Q: The target is a transcriptional regulator from Pseudomonas, or possibly one domain of it: MQITLKNANELGALVRLARKAQNIRQDDAAGSIGVSENFLGKVERGSESVQWGKLFQVLDGLGLRLIVDLPDEVESLPGAHDA

The starting design is a minibinder of 94 residues: SEVTLRLERKLPPSLGGGIQTVSSTIPPTVPLTAETIAEALKNIFYEMLLLIRAPSGEASEEDRKEVEKEIEENEDEFESLAEGILAAIKLLLG

Predicted starting complex, target first:
């Protein structure tokens, strides 16, 4: 599974969608992730006050794409799980 | 288990075109945390910035120090991005 991160709004929308699809409260999700609820709220809104905005500006200015490659399976049979 | 962070750069025609890629993998023996994700992010940004500064692949000591300084000046930004990525990973994978 591959996640392409183009900007803070896309990352924020993805986080919000994933949280709501699992029916998790924002404060519970923040606790589970290890961040404050206020930070998670800013993340989900794509707030410019989140310090990562500068990194997305660098990515855009240099024509870079940031991609997160995740394993397809974790607990059943390791398909892409390996060295 | 195994998470890979990857940067892709579309090369201009003057450099032959195509896609330039750098990546860093967090091994399954390493905990998936904001800290380990931030380290992986810094590594791929470091490598990509060097490639941009020294397209021939021979980065000078000065190039390396300038990129290191740029990474250090953005430590908080890398941590914040790592926390956002961690949140997405944990929520998407359950």
């Amino acid at each position: 599974m591959q996640i392409t991160l183009k900007n803070a709004n896309e990352l924020g929308a993805l986080v919000r969608l994933a949280r709501k699809a699992q029916n998790i409260r924002q404060d519970d999700a923040a606790g589970s992730i290890g961040v404050s609820e206020n930070f998670l709220g800013k993340v989900e809104r794509g707030s410019e006050s989140v310090q990562w905005g500068k990194l997305f500006q660098v990515l855009d200015g240099l024509g870079l794409r940031l991609i997160v490659d995740l394993p397809d399976e974790v607990e059943s049979l390791p398909g892409a799980h390996d060295a | 288990s195994e998470v890979t962070l990857r940067l892709e750069r579309k090369l201009p025609p003057s450099l032959g075109g195509g896609i330039q890629t750098v990546s860093s993998t967090i091994p399954p023996t390493v905990p998936l945390t904001a800290e380990t994700i931030a380290e992986a992010l810094k590594n791929i940004f470091y490598e990509m910035l060097l490639l941009i500064r020294a397209p021939s692949g021979e980065a000078s000591e000065e190039d390396r120090k300038e990129v290191e300084k740029e990474i250090e000046e953005n430590e908080d930004e890398f941590e914040s991005l790592a926390e956002g990525i961690l949140a997405a990973i944990k929520l998407l994978l359950g």

What is the site like?

A: It combines a largely hydrophobic helical surface with an exposed strand. The binder's first strand pairs with the target's backbone from Arg65 to Asp69, while its first and second helices rest against the nonpolar side chains. Every structure and binding outcome here is a computed prediction, with none measured.

Q: Each candidate changes the best binder so far, the parent. Is K90M likely to hurt the interaction?

A: No, the predicted interaction stays about the same. Lys90, on the binder's second helix, only grazes the target's Ser32 and Ile33, and methionine just brushes Ile33. The more hydrophobic side chain apparently finds little to bury itself against. The starting design remains the parent.

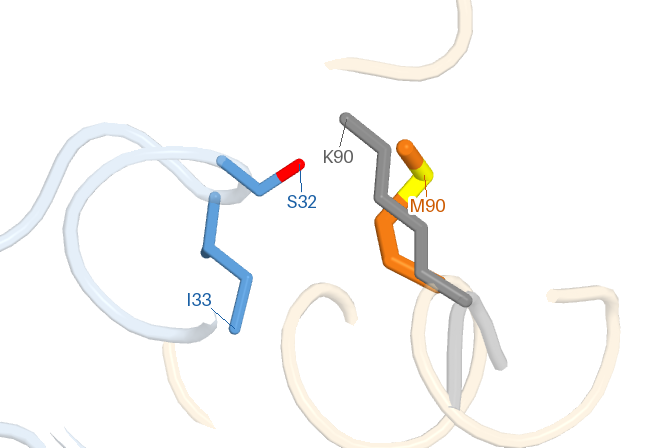
K90M beside the target's Ser32 and Ile33, with the old side chain gray, the new one orange and target residues blue. These views use one predicted model apiece and draw its polar contacts as dashes; the text goes by what most predictions agree on, which may be fewer bonds.

Q: Does E2L weaken binding?

A: No, predicted binding looks unaffected. The binder's Glu2 lies in a loop before the first strand and skims the target's Asp69, Leu70 and Pro71. Leucine makes the same faint contacts, and the change is not kept.

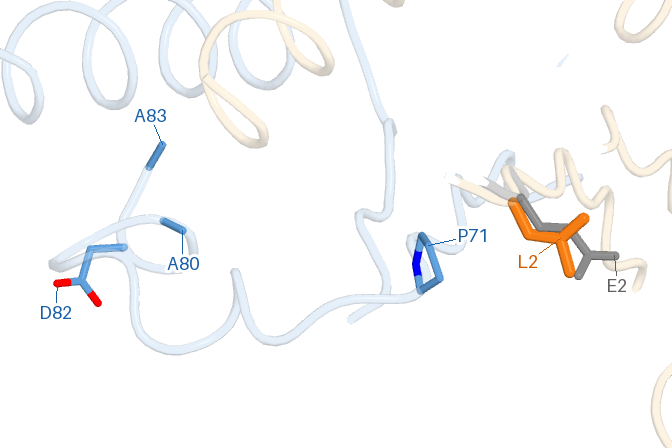
E2L with the target's Pro71, Ala80, Asp82 and Ala83.

Q: Characterise the binding outcome of E2P.

A: Essentially unchanged binding is predicted. Proline stays loosely near the target's Asp69 and Pro71 but leaves Leu70, and the binder's Glu77 stops resting against the target's Lys54. The loop seems to tolerate a rigid residue without profiting, so the parent stays.

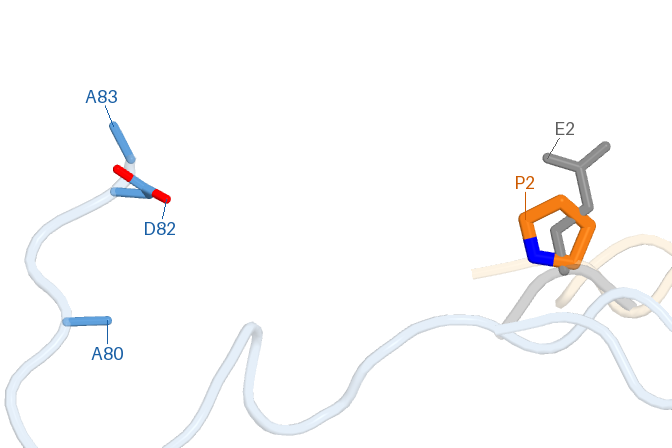
E2P with the target's Ala80, Asp82 and Ala83.

Q: Is A88L likely to harm the interaction with the target?

A: No, it is predicted to help. Ala88, on the binder's second helix, reaches only the target's Leu14, whereas leucine nestles among Ile3, Leu11, Leu14 and Val15. It probably fills a hydrophobic hollow that alanine leaves partly empty. Nearby, the binder's Lys90 settles against the target's Ile33, while its Leu92 gives up the target's Leu14. This candidate becomes the parent.

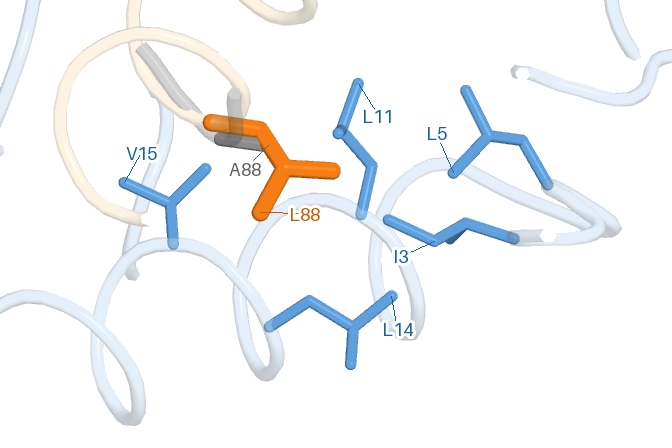
A88L with the target's Ile3, Leu5, Leu11, Leu14 and Val15.

Q: Does D76G weaken binding?

A: No, it strengthens predicted binding. Aspartate and glycine at this second-helix position both make only glancing contact with the target's Gln51, so the contacts don't explain the gain. D76G is carried forward.

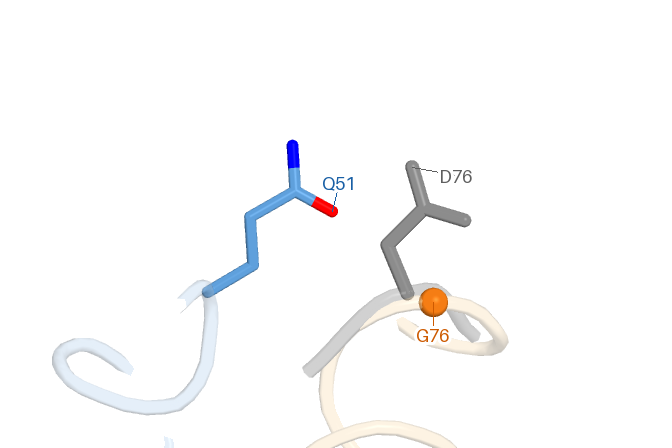
D76G beside the target's Gln51.

Q: Characterise the effect of L81G on binding.

A: Impaired binding is predicted. Leu81, on the binder's second helix, lies against the target's Trp52, Leu55 and Phe56. Glycine offers only a backbone hydrogen bond to Trp52. Removing the side chain probably opens a cavity, and glycine may also loosen the helix. Leucine stays.

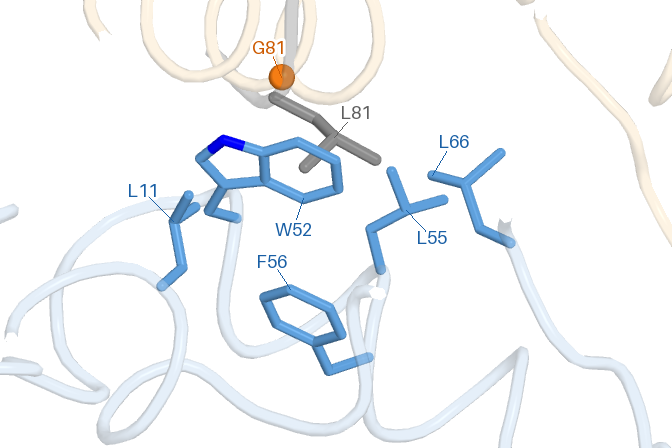
L81G with the target's Leu11, Trp52, Leu55, Phe56 and Leu66.

Q: Is L81A likely to hurt the interaction?

A: Yes, it is predicted to. Alanine touches the target's Trp52 but falls short of Leu55 and Phe56. Since alanine suits a helix well, the losses with both small residues point more to missing hydrophobic bulk than to flexibility alone. The parent is retained.

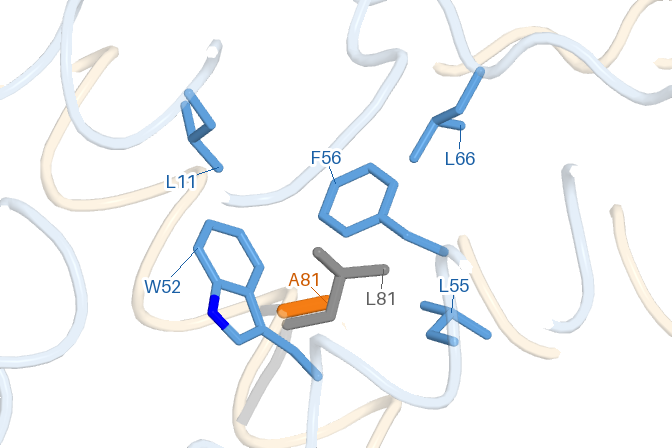
L81A with the target's Leu11, Trp52, Leu55, Phe56 and Leu66.

Q: Does A87F weaken binding?

A: Yes, in the prediction it does. Ala87, on the binder's second helix, meets the target's Ile33, and phenylalanine adds Val15, Val35, Phe39, Leu40 and Val43. However, the binder's Glu77, Glu83 and Leu88 lose their packing with the target's Trp52, Phe39 and Leu11, respectively. The ring may be bulky enough to unseat the rest of the helix, and the change is dropped.

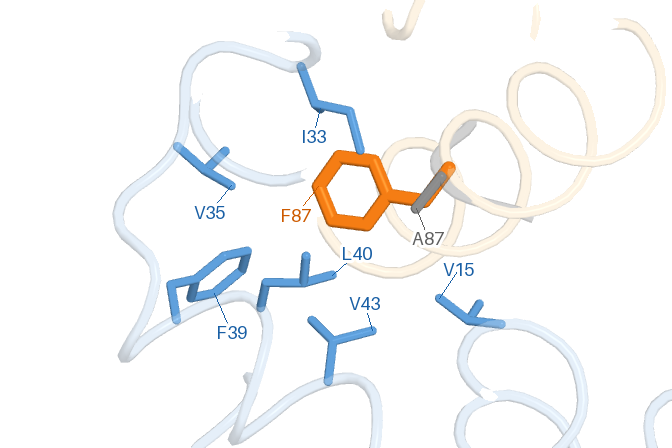
A87F with the target's Val15, Ile33, Val35, Phe39, Leu40 and Val43.

Q: Characterise the binding outcome of E83R.

A: Improved binding is predicted. Both side chains lean from the second helix onto the target's Phe39, so the new contacts arise elsewhere. The binder's Glu77 and Ser80 gain hydrogen bonds to the target's backbone at Lys54 and Gln51, respectively, and its Phe45 reaches the target's Leu55. Arginine may let the helix seat better, though it forms no salt bridge with the target. This is the new parent.

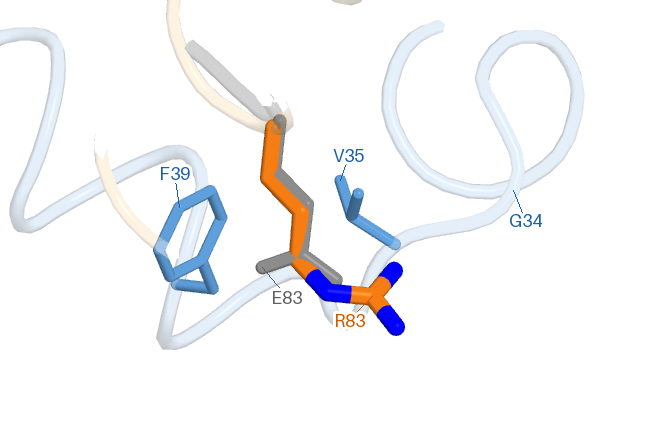
E83R with the target's Gly34, Val35 and Phe39.

Q: Would E77D be likely to hurt the interaction?

A: Yes, the modelled interaction suffers. Glu77, on the binder's second helix, lies along the target's Gln51, Trp52, Lys54 and Leu55, and hydrogen-bonds to the backbone of Trp52, Gly53 and Lys54. Aspartate keeps much of the packing and bonds to Gln51, but loses those backbone bonds. With the charge unchanged, shorter reach is the likely cause. Glutamate stays.

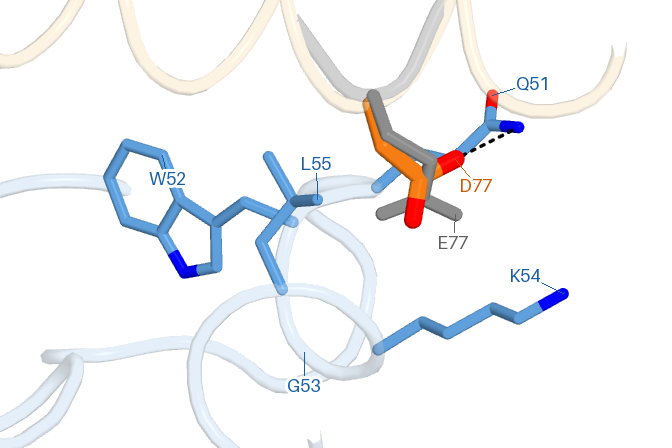
E77D with the target's Gln51, Trp52, Gly53, Lys54 and Leu55.

Q: Does L49M weaken binding?

A: Yes, computed binding is weaker. Leu49, on the binder's first helix, hardly reaches the target's Leu62. Methionine presses against it, but the binder's Ile52 loses its own contact there, and its Glu77 lets go of the target's Trp52. Methionine may simply displace a useful neighbour, and it is not kept.

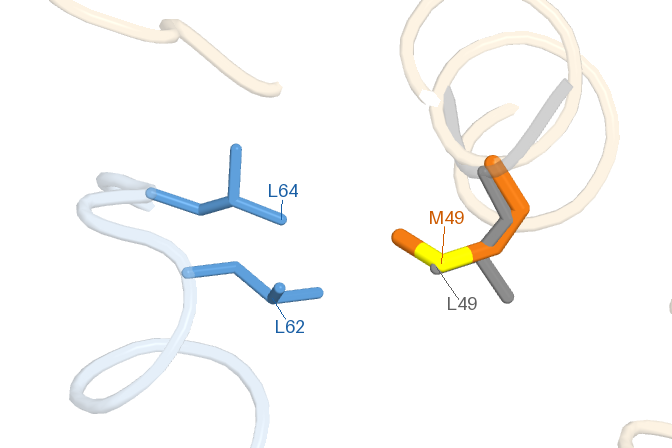
L49M with the target's Leu62 and Leu64.

Q: Characterise what F45L does to binding.

A: Greatly impaired binding is predicted. Phe45 extends from the binder's first helix to the target's Leu55 and Leu59, while leucine merely brushes Leu59 and Leu64. Being hydrophobic seems insufficient here without the ring's length and broad face. The parent stands.

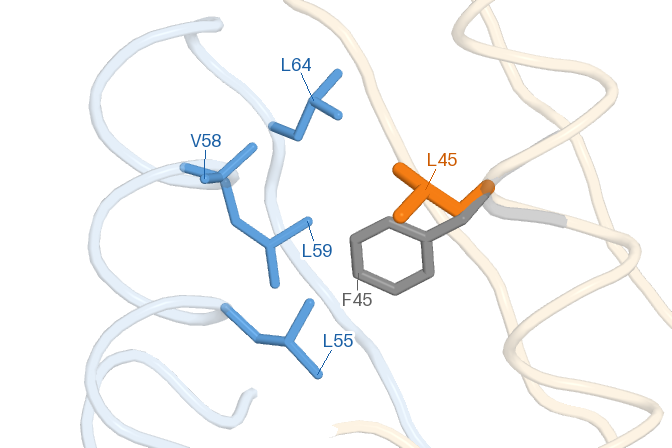
F45L with the target's Leu55, Val58, Leu59 and Leu64.

Q: Is A87V likely to hurt the interaction?

A: No, the prediction is that it helps. Valine keeps alanine's contact with the target's Ile33 and adds Val15 and Val35, although the binder's Ser80 slips off the target's Trp52. Set beside the phenylalanine result, this suggests a nonpolar pocket with room for only modest growth. A87V is carried forward.

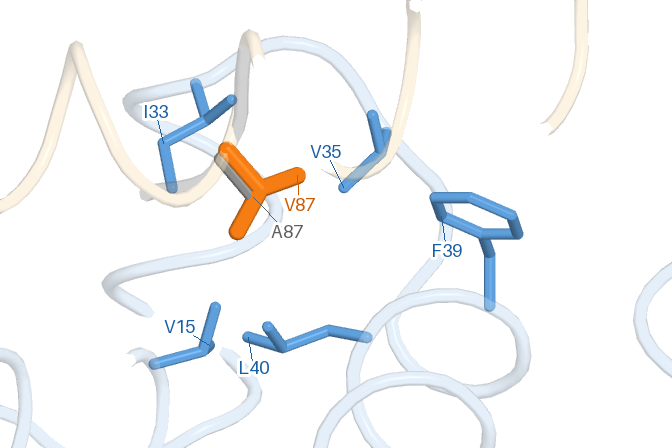
A87V with the target's Val15, Ile33, Val35, Phe39 and Leu40.

Q: Does G84A weaken binding?

A: No, modelled binding is stronger. Gly84, on the binder's second helix, faces the target's Leu11, Val15, Phe39 and Trp52 with scarcely any contact. Alanine fits against the target's Val43 and Trp52, and some neighbouring contacts rearrange. Its methyl group probably fills a small gap and may steady the helix too. This candidate becomes the parent.

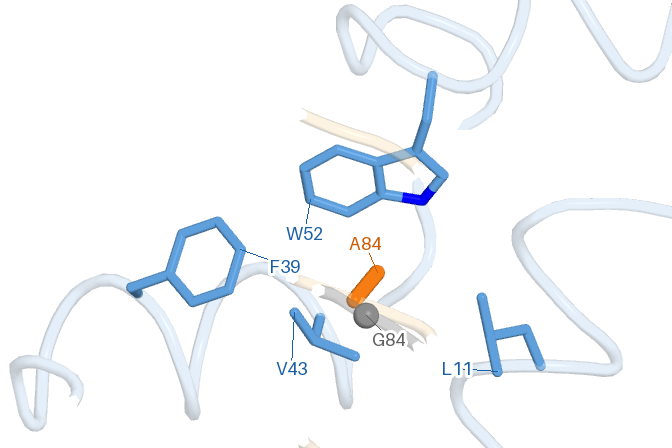
G84A with the target's Leu11, Phe39, Val43 and Trp52.

Q: Characterise the binding outcome of E8V.

A: Much weaker binding is predicted. Glu8, on the binder's first strand, makes a backbone hydrogen bond and a salt bridge with the target's Arg65, and lies against Ile67. Valine preserves only the backbone bond, and the binder's Arg6 loses its hydrogen bond to the target's Gln2 and its packing with Ile67. Although valine suits strands, this pairing appears to depend on side-chain support. Glutamate stays.

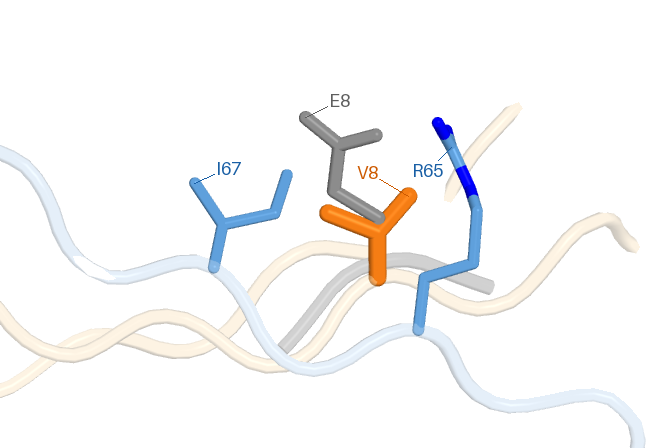
E8V with the target's Arg65 and Ile67.

Q: On the current parent, is E2L likely to hurt the interaction?

A: Yes, it is predicted to hurt badly, despite being neutral in the starting design. Either side chain only skims the target's Asp69, Leu70 and Pro71. The binder's Ser80 loses its hydrogen bond to the backbone of the target's Trp52, but that hardly explains so large a drop. The change is discarded.

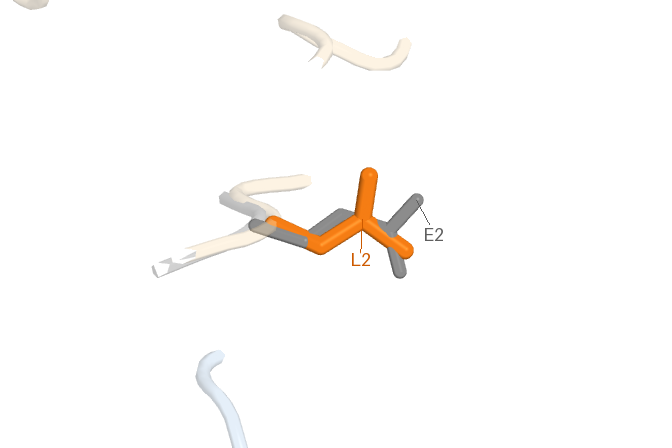
E2L, with no target residue near enough to be drawn.

Q: Does L88K weaken binding?

A: Yes, predicted binding falls sharply. The binder's Leu88 sits among the target's Ile3, Leu11, Leu14 and Val15. With lysine, the binder cannot be placed reliably, so its contacts are unknown. The cost of burying a charge in that hydrophobic hollow is a plausible cause. Leucine is retained.

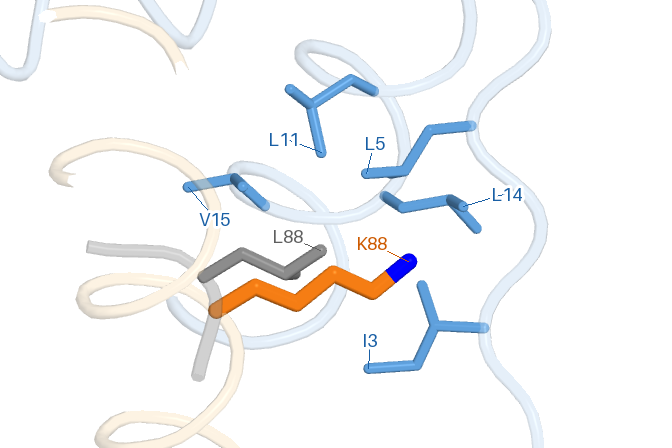
L88K with the target's Ile3, Leu5, Leu11, Leu14 and Val15.

Q: Characterise the effect of K90E on binding.

A: Severely impaired binding is predicted. Glutamate rests on the target's Ile33 just as lysine does, so the contacts offer no explanation. Since methionine is tolerated in the starting design, adding a negative charge may matter more than losing a positive one, though the parents differ. Lysine stays.

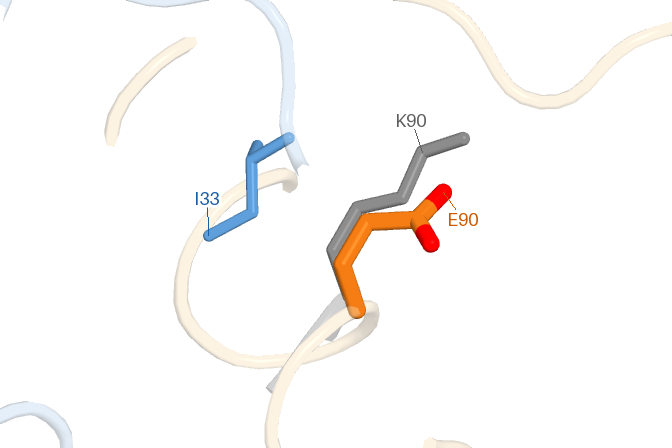
K90E beside the target's Ile33.

Q: Is S1Y likely to harm the interaction?

A: Yes, a large loss is predicted. Ser1, at the binder's tip, grazes the target's Pro71 and Glu73, while tyrosine grazes Val74. The binder's Phe45 regains the target's Leu55, and its Ser80 loses the bond to the target's Trp52 backbone. These small shifts leave the size of the loss unexplained, and the parent is kept.

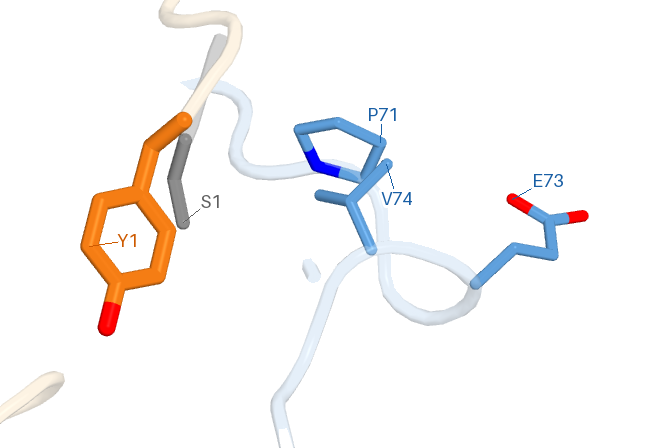
S1Y with the target's Pro71, Glu73 and Val74.

Q: Which design comes out best overall?

A: The one carrying D76G, E83R, G84A, A87V and A88L, all on the second helix. Its predicted binding is far better than the starting design's, and its interface is modelled with confidence.

Its sequence is: SEVTLRLERKLPPSLGGGIQTVSSTIPPTVPLTAETIAEALKNIFYEMLLLIRAPSGEASEEDRKEVEKEIEENEGEFESLARAILVLIKLLLG

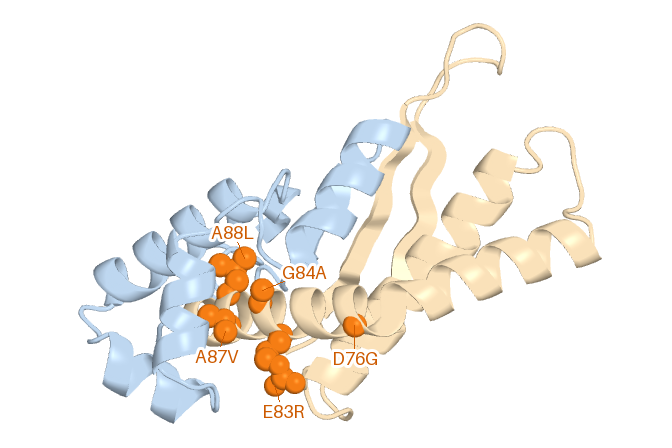
The whole final complex, with the target pale blue, the binder pale orange and side chains that differ from the start as orange spheres.

Q: What does this target want from a binder?

A: The predictions favor a second helix with hydrophobic side chains sized to each pocket: leucine at 81 and 88, alanine at 84 and valine at 87. On the first helix, they favor the ring of Phe45 against the target's Leu59. The binder's Val3, Leu5, Leu7, Ile85, Ile89, Leu91 and Leu92 extend the nonpolar interface, though no candidate tests them.

Among polar residues, they favor a paired strand with Glu8 opposite the target's Arg65, and glutamate's reach at binder position 77. They also prefer Arg83 and Gly76 in the binder to the original acidic residues, for less clear reasons.

They disfavor shrinking the binder's Phe45, Glu77 or Leu81, and placing phenylalanine at 87, methionine at 49, valine at 8, lysine at 88 or glutamate at 90. Even at the loosely attached tip, tyrosine at 1 and leucine at 2 are predicted to be costly in the improved design, so a change tolerated in one parent needs checking again in another.